# Minibinder variants against a Patescibacteria arsenite methyltransferase

The target was an arsenite methyltransferase from the Patescibacteria group.

Target sequence: MDLPNFTDPETNVRELGIYEGMRIADLGAGVGAYMIPLARRVGATGRVYAVEVQKEFLANIKSAADKEGLSNVEVLWGDIEHLGGTTIQDASIDAVVISNVLFQAEDKPGLLGEAKRILKSGGKLLLVDWKESFGNVGPTKDAVVSITSARTLCDQAGFVEKREFSAGAHHYGIVLFKP

Starting binder: MSIIEKYKKKLKKAKTEEEFKEILIKGLIEAAAYGDKYLSPEGKNALIEELVDLINAEKKKFRKRLEKEKQ

Folding the sequences together gives this model.
């Protein structure tokens, strides 16, 4: 009898091939589930940018990073769906994480455009989202962004898919790059 | 007691994989219902993410307990 395999940030970040010194942005960081695994992997010479529009989430992320002794986490108040809204410089980021954000975004092309803008050429996007409605826990059936729709959106934004992976029983994962 | 604190306590007490699974599913259903009744869509999603993070953390601890008890 197996326990359910829910999406797990610790497992998912392995798909980015993280090395020490990387600069990584978590767009729509929420409660900061990716912050610790990312910050530990990039090390003291790297940096994690947790971007969120809700200031309470940012305060909690910063507090958690301090409690863990992580000095390489920067919290940014920003609108991830607007070009320039993260305040991160063009082509300065090695990898971007977008997890459980795409289904919620009102302007999905805007979100992916901002992710592309901040990525270096060759930089990676880790995209994780619900592949199905799971009762009332995730998106409603109408709000699910299928992997096919996600691929179309990413292609239209100018990303090239490297591979798909399973991000748990109810989530898909895609690794893409900015040419 | 918050939903997160309630289910952390329950998951820590689970003795079998079946019991752990029953507790986590009940927690997700309760959190979703609470979120629908009392929270914004963004608030509900945050609560669910927090509960999933708790479940993942407690699952790792639970598996260690099972291995120790088998010895």
């Amino acid at each position: 009898m197996d326990l359910p395999n829910f999406t797990d940030p610790e497992t998912n970040v392995r798909e980015l091939g993280i090395y020490e010194g990387m600069r990584i942005a978590d767009l729509g960081a929420g409660v900061g589930a990716y912050m610790i695994p990312l910050a530990r992997r990039v090390g003291a010479t790297g940096r994690v940018y947790a971007v969120e529009v809700q200031k309470e989430f940012l305060a909690n992320i910063k507090s958690a990073a301090d409690k863990e002794g992580l000095s390489n986490v920067e919290v940014l108040w920003g609108d991830i769906e607007h070009l320039g809204g993260t305040t991160i410089q063009d082509a300065s980021i090695d990898a971007v994480v977008i997890s459980n954000v795409l289904f919620q975004a009102e302007d999905k092309p805007g979100l992916l455009g901002e992710a592309k803008r901040i990525l270096k050429s060759g930089g990676k996007l880790l995209l994780v989202d619900w592949k199905e409605s799971f009762g009332n826990v995730g998106p409603t059936k109408d709000a699910v962004v299928s992997i096919t729709s996600a691929r179309t959106l990413c292609d239209q934004a100018g990303f090239v898919e490297k591979r798909e992976f399973s991000a748990g029983a109810h989530h898909y994962g895609i690794v893409l790059f900015k040419p | 007691m918050s939903i997160i604190e309630k289910y952390k306590k329950k998951l820590k007490k689970a003795k079998t994989e079946e019991e752990f699974k029953e507790i986590l599913i009940k927690g997700l259903i309760e959190a979703a219902a609470y979120g629908d009744k009392y929270l914004s869509p963004e608030g509900k999603n945050a609560l669910i993410e927090e509960l999933v993070d708790l479940i993942n953390a407690e699952k790792k601890k639970f598996r260690k307990r099972l291995e120790k008890e088998k010895q």

All structures and outcomes here were predicted by computer, and none was tested experimentally.

## 1. Lys21→Arg

Lys21, in the binder's second helix, rested against target Pro4. Lys21→Arg was flagged as probably binding more loosely than the baseline, here the starting design. The variant could not be placed reliably on the target. Since the charge was unchanged, arginine's broader tip may have been the difficulty.

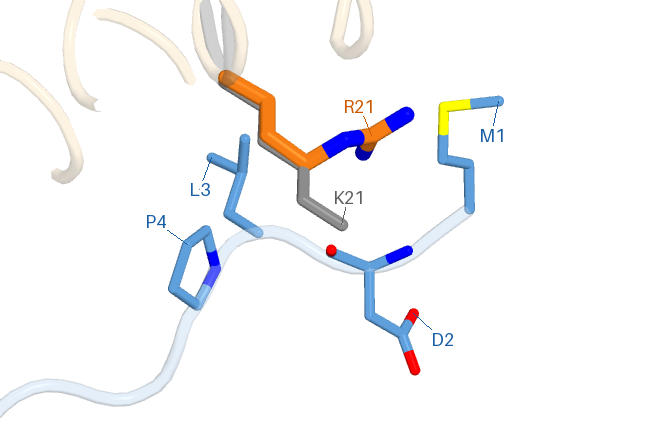
Lys21→Arg overlaid on the baseline pose near target Met1 to Pro4, with the old side chain gray, the new one orange and target residues blue. In every panel, a dashed line is a polar contact in that particular model; only those that persist from model to model count as bonds in the text.

## 2. Glu49→Asp

Glu49, in the binder's third helix, hydrogen-bonded to target Asn100. Shortening it to aspartate was predicted to be neutral for binding, and glutamate stayed. Asp49 made the same bond, suggesting that either acid could reach.

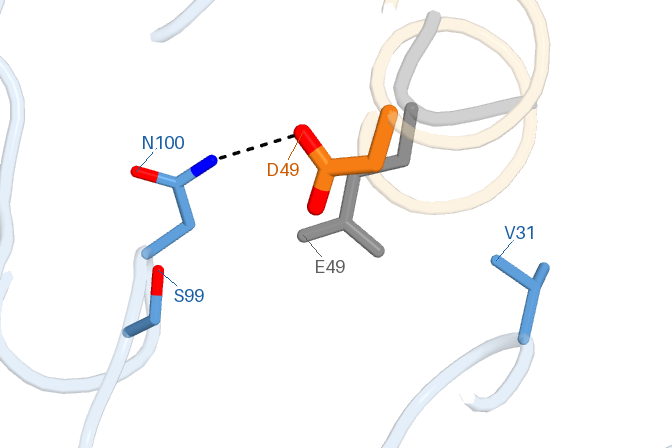
Glu49→Asp beside target Val31, Ser99 and Asn100.

## 3. Phe62→Tyr

Late in the third helix, binder Phe62 lay against target Leu3. With tyrosine there, predicted affinity sank below the baseline. No dependable binding arrangement emerged, perhaps because the added hydroxyl suited this nonpolar contact poorly.

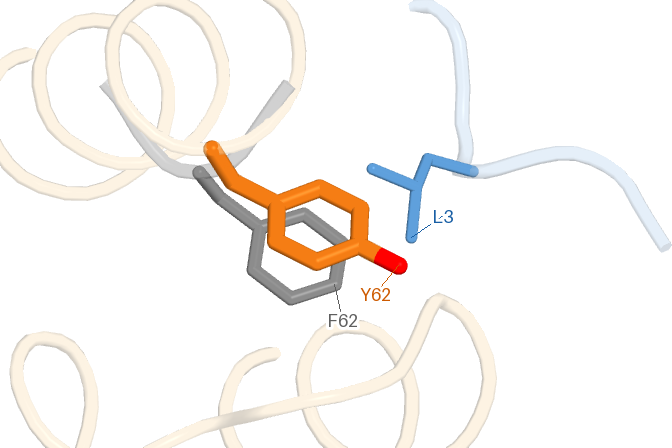
Phe62→Tyr overlaid on the baseline pose beside target Leu3.

## 4. Phe62→Val

The same ring against target Leu3 was next exchanged for valine. This variant was expected to bind less tightly, and its position was also uncertain. Valine is nonpolar but short, so together with the tyrosine result this suggested that both reach and nonpolar character mattered.

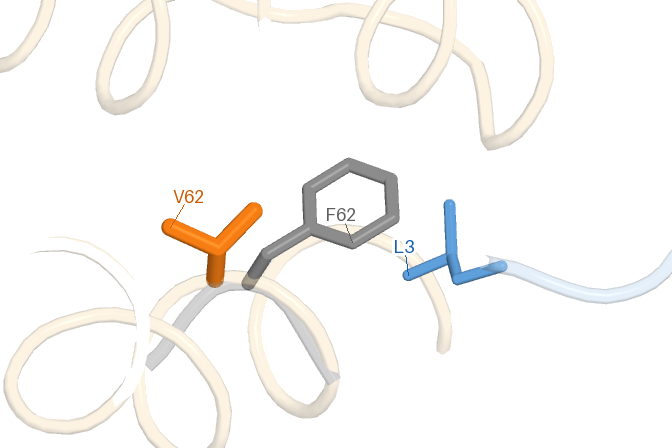
Phe62→Val overlaid on the baseline pose beside target Leu3.

## 5. Phe20→His

Binder Phe20 met target Leu3 from the second helix. Phe20→His was predicted to be detrimental, and the modelled complex was unreliable. A smaller, more polar ring probably made a poorer cover for the leucine.

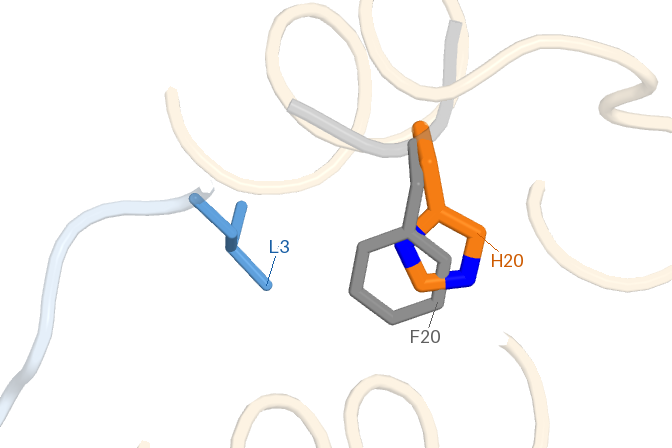
Phe20→His beside target Leu3.

## 6. Leu24→Arg

One turn along, binder Leu24 nestled against target Pro4 and Phe6. The arginine variant's computed affinity fell below the baseline, with no trustworthy placement. A long, charged side chain likely fitted badly against these nonpolar rings.

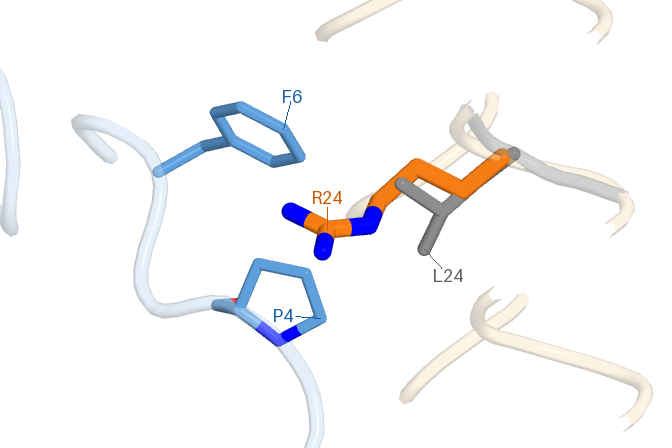
Leu24→Arg overlaid on the baseline pose beside target Pro4 and Phe6.

## 7. Glu18→Arg

Binder Glu18, early in the second helix, touched target Met1. Glu18→Arg was flagged as probably looser than the baseline, and how it bound was unclear. The methionine contact offered little explanation, though reversing the charge could have disturbed the already lysine-rich binder.

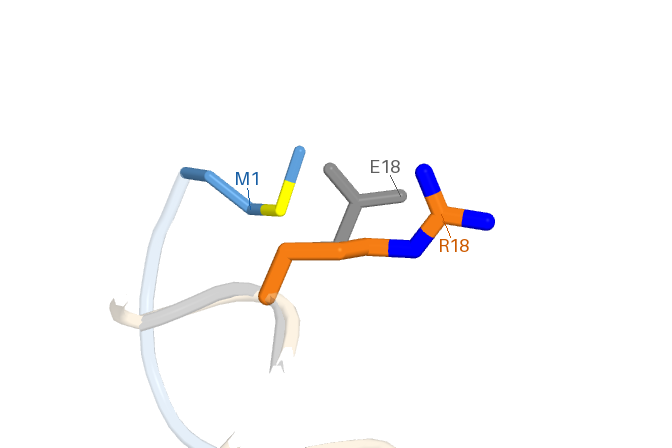
Glu18→Arg overlaid on the baseline pose beside target Met1.

## 8. Asn45→Leu

In the third helix, binder Asn45 sat against target Phe103 and Gln104 and hydrogen-bonded to the latter. Leucine there was predicted to harm binding. The variant had no well-defined position, possibly because leucine gave up the hydrogen bond without adding enough useful packing.

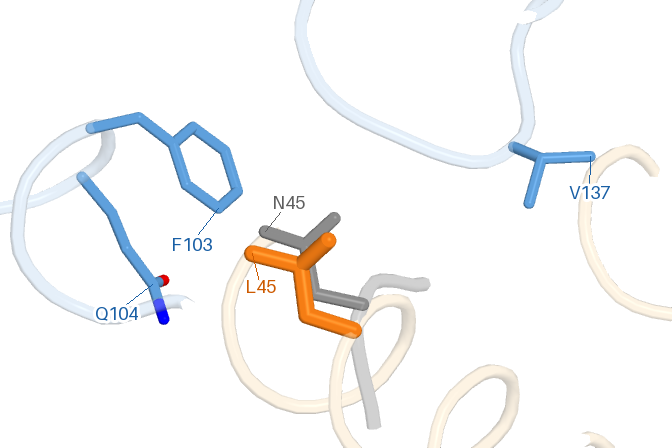
Asn45→Leu beside target Phe103, Gln104 and Val137.

## 9. Asn45→Tyr

The same asparagine, facing target Phe103 and Gln104, was changed to tyrosine. Predicted affinity rose, and this variant became the baseline. Tyr45 lost the hydrogen bond but still touched both residues and also reached target Gly138. Given the leucine result, the gain probably came from the ring's breadth and reach rather than hydrophobicity alone.

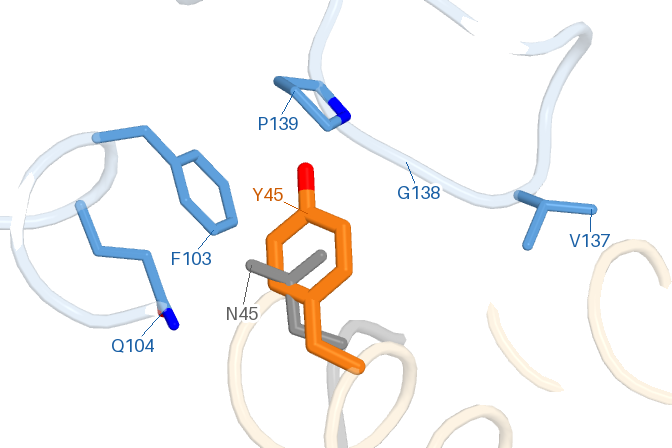
Asn45→Tyr among target Phe103, Gln104, Val137, Gly138 and Pro139.

## 10. Val52→Phe

Binder Val52, midway along the third helix, contacted target Phe6. Val52→Phe was predicted to tighten binding and was carried forward. Phe52 kept that contact and extended to target Trp130, apparently filling space between the aromatic residues. Elsewhere, binder Ala32 gained contact with target Val137, while binder Lys44 lost a hydrogen bond to target Asn136.

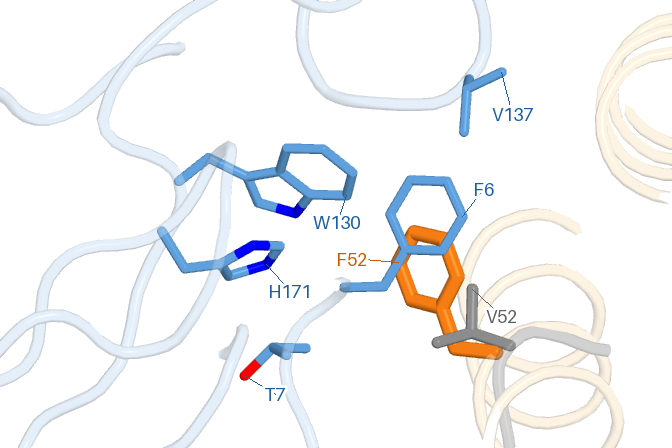
Val52→Phe among target Phe6, Thr7, Trp130, Val137 and His171.

## 11. Ile48→Thr

Ile48, in the binder's third helix, leaned on target Val137. Threonine there was expected to weaken binding and was not kept. Thr48 still touched the valine, but binder Ala32 no longer did. Although binder Lys44 regained its bond to target Asn136, the smaller, polar threonine probably covered Val137 less well.

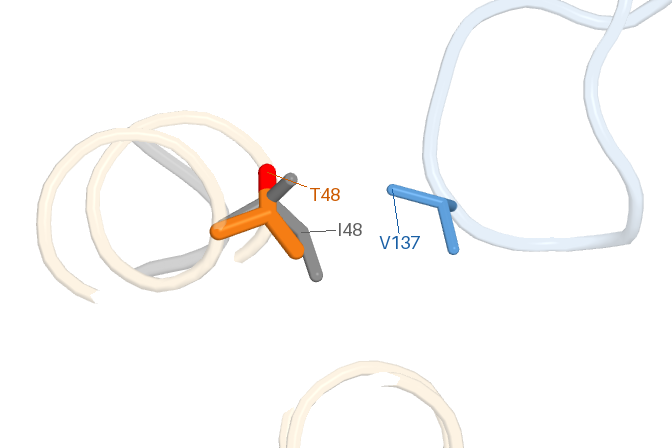
Ile48→Thr beside target Val137.

## 12. Glu49→Pro

In the current baseline, binder Glu49 lay along target Val31 and Ala33. With proline there, predicted affinity dropped far below the baseline, and no convincing complex formed in the model. Unlike the tolerated aspartate, proline lacks a backbone amide hydrogen and likely distorted the helix carrying much of the interface.

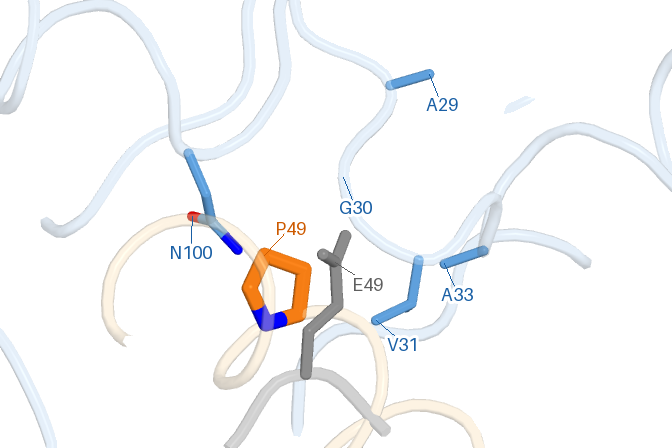
Glu49→Pro overlaid on the baseline pose near target Ala29, Gly30, Val31, Ala33 and Asn100.

## 13. Lys21→Asp

Binder Lys21 now only grazed target Asp2, Leu3 and Pro4. Lys21→Asp was flagged as probably much looser than the baseline. Asp21 touched target Leu3, while binder Ile55 left target Phe6 and binder Glu49 traded its contact with target Ala33 for a bond to Asn100. Repulsion from target Asp2 may have contributed, but arginine had also fared poorly, so charge alone did not explain the preference for lysine.

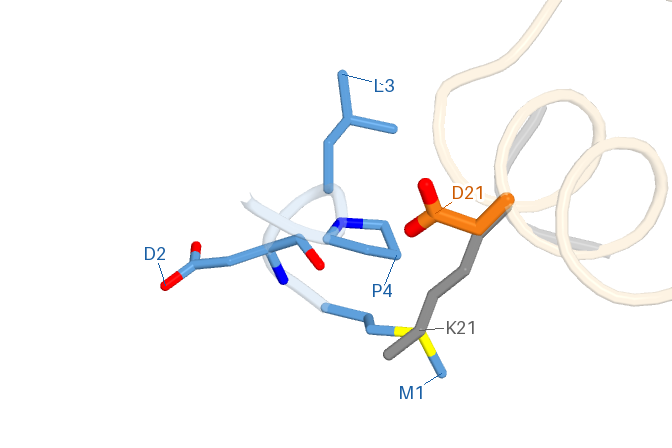
Lys21→Asp beside target Met1, Asp2, Leu3 and Pro4.

## 14. Ala32→Leu/Asp53→Phe

Binder Ala32, in the second helix, sat against target Asn136 and Val137, while Asp53 in the third skimmed target Pro9 and Ala33. Enlarging both was predicted to be strongly detrimental. The variant could not be positioned with confidence. Crowding was plausible, but neither change could be blamed individually.

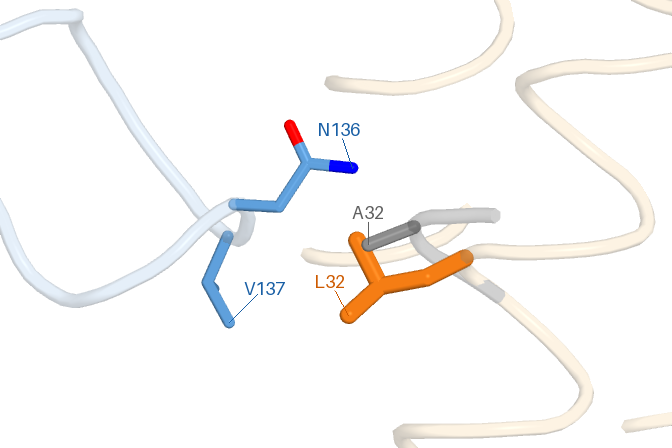
Ala32→Leu beside target Asn136 and Val137.

## 15. Gly43→His

Binder Gly43, early in the third helix, had only slight contact with target Phe57. The histidine variant's computed affinity climbed above the baseline, and it was adopted. His43 lay against Phe57 and hydrogen-bonded to target Glu56, while binder Glu18 and Lys21 gained contact with target Met1. Its ring probably supplied packing that glycine could not, and replacing glycine may also have steadied the helix.

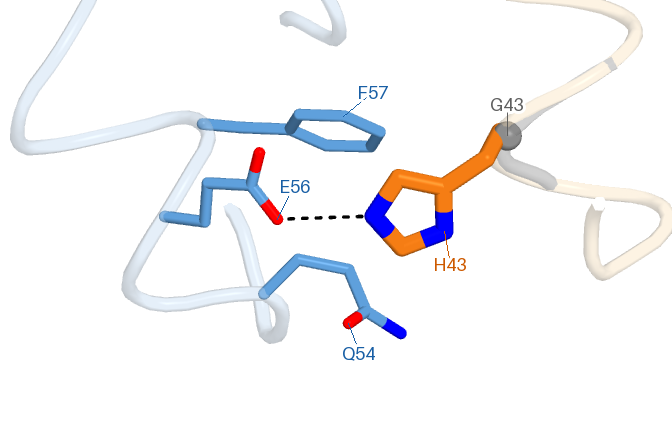
Gly43→His beside target Gln54, Glu56 and Phe57.

## 16. Leu24→Tyr

Binder Leu24, still against target Pro4 and Phe6, was changed to tyrosine. Binding was predicted to be far weaker. Tyr24 touched the same residues, so the contacts did not explain the loss. As with arginine, a larger side chain with a polar tip may have suited this spot poorly.

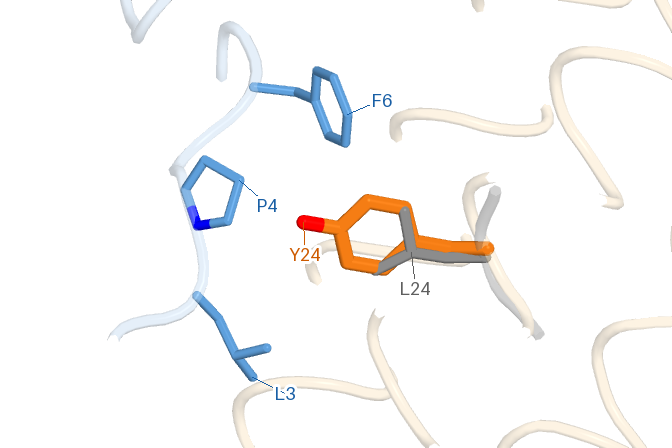
Leu24→Tyr beside target Leu3, Pro4 and Phe6.

## 17. His43→Gly/Tyr45→Asn

Binder His43 engaged target Glu56 and Phe57, and Tyr45 spanned target Phe103, Gln104 and Gly138. Reverting both was predicted to hurt binding, so the rings stayed. Gly43 only brushed Phe57, while Asn45 touched Gln104 and bonded to the target's Asn100 backbone. The loss agreed with the earlier single changes, though this variant could not apportion it.

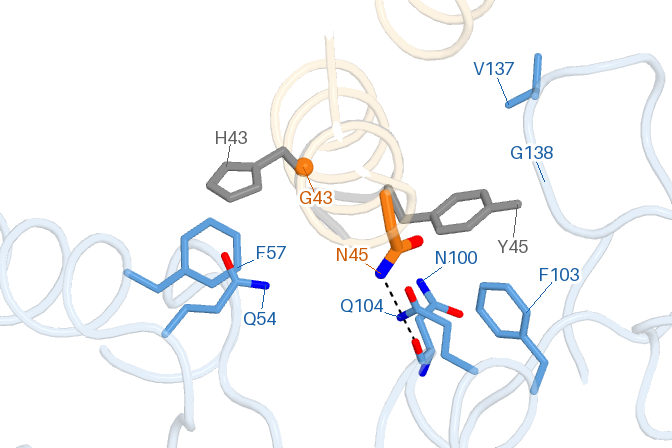
His43→Gly/Tyr45→Asn among target Gln54, Phe57, Asn100, Phe103, Gln104, Val137 and Gly138.

## 18. Ile29→Glu/Glu42→Arg

Binder Ile29, in the second helix, had no consistent target contact, and Glu42 in the third lightly touched target Gln54, Phe57 and Gln104. With both changes, predicted affinity rose above the baseline, and both were kept. Arg42 formed a salt bridge with target Glu52, hydrogen-bonded to the target's Gly28 backbone and lay against Phe57. Binder Tyr45 gained a bond to the target's Gly138 backbone, while Glu29 made no lasting contact. A long, positive side chain reaching an acidic site was the likelier explanation, but neither change was tried alone.

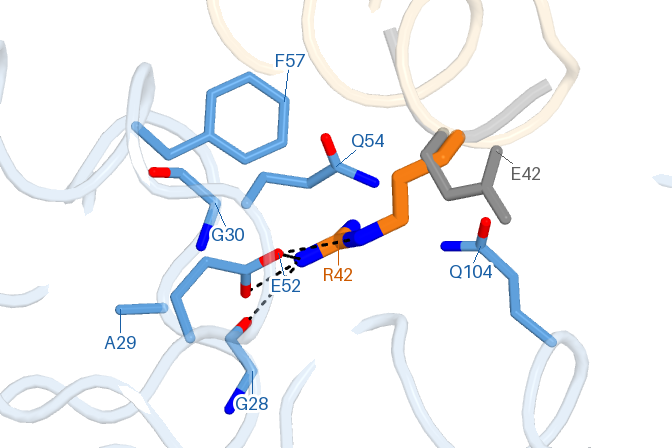
Glu42→Arg among target Gly28, Ala29, Gly30, Glu52, Gln54, Phe57 and Gln104.

## The final design and what the predictions favored

The best design carried Ile29→Glu/Glu42→Arg/Gly43→His/Asn45→Tyr/Val52→Phe. It was predicted to bind far better than the starting design, with a confidently modelled interface.

Final binder: MSIIEKYKKKLKKAKTEEEFKEILIKGLEEAAAYGDKYLSPRHKYALIEELFDLINAEKKKFRKRLEKEKQ

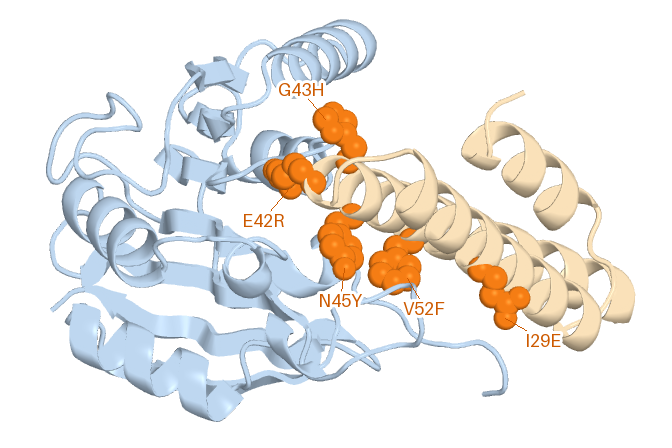
The final complex, with the target pale blue, the binder pale orange and side chains that differ from the start as orange spheres.

The predictions favored close-fitting nonpolar side chains along the target's N-terminal loop: binder Phe20 and Phe62 on Leu3, and binder Leu24 on Pro4 and Phe6. Lysine was preferred at nearby binder position 21. Target Val137 was best covered with isoleucine at binder position 48, alongside Leu28 and Ala32.

Rings were favored in the binder's third helix: Phe52 against target Phe6 and Trp130, Tyr45 against target Phe103, Gln104 and Gly138, and His43 against target Phe57. The histidine's bond to target Glu56 did not persist in the final model. Arginine at binder position 42 appeared to suit target Glu52, and either acid at position 49 could bond to target Asn100. Binder Asp36 and Lys44 held target Asn136, and binder Asn56 and Lys59 bonded to the backbone of the target's N-terminal loop, though none of these was varied.

The predictions argued against added polarity at binder positions 20, 24, 48 and 62, a shorter side chain at 62, leucine at 45, arginine at 18, proline within the third helix, and enlarging positions 32 and 53 together.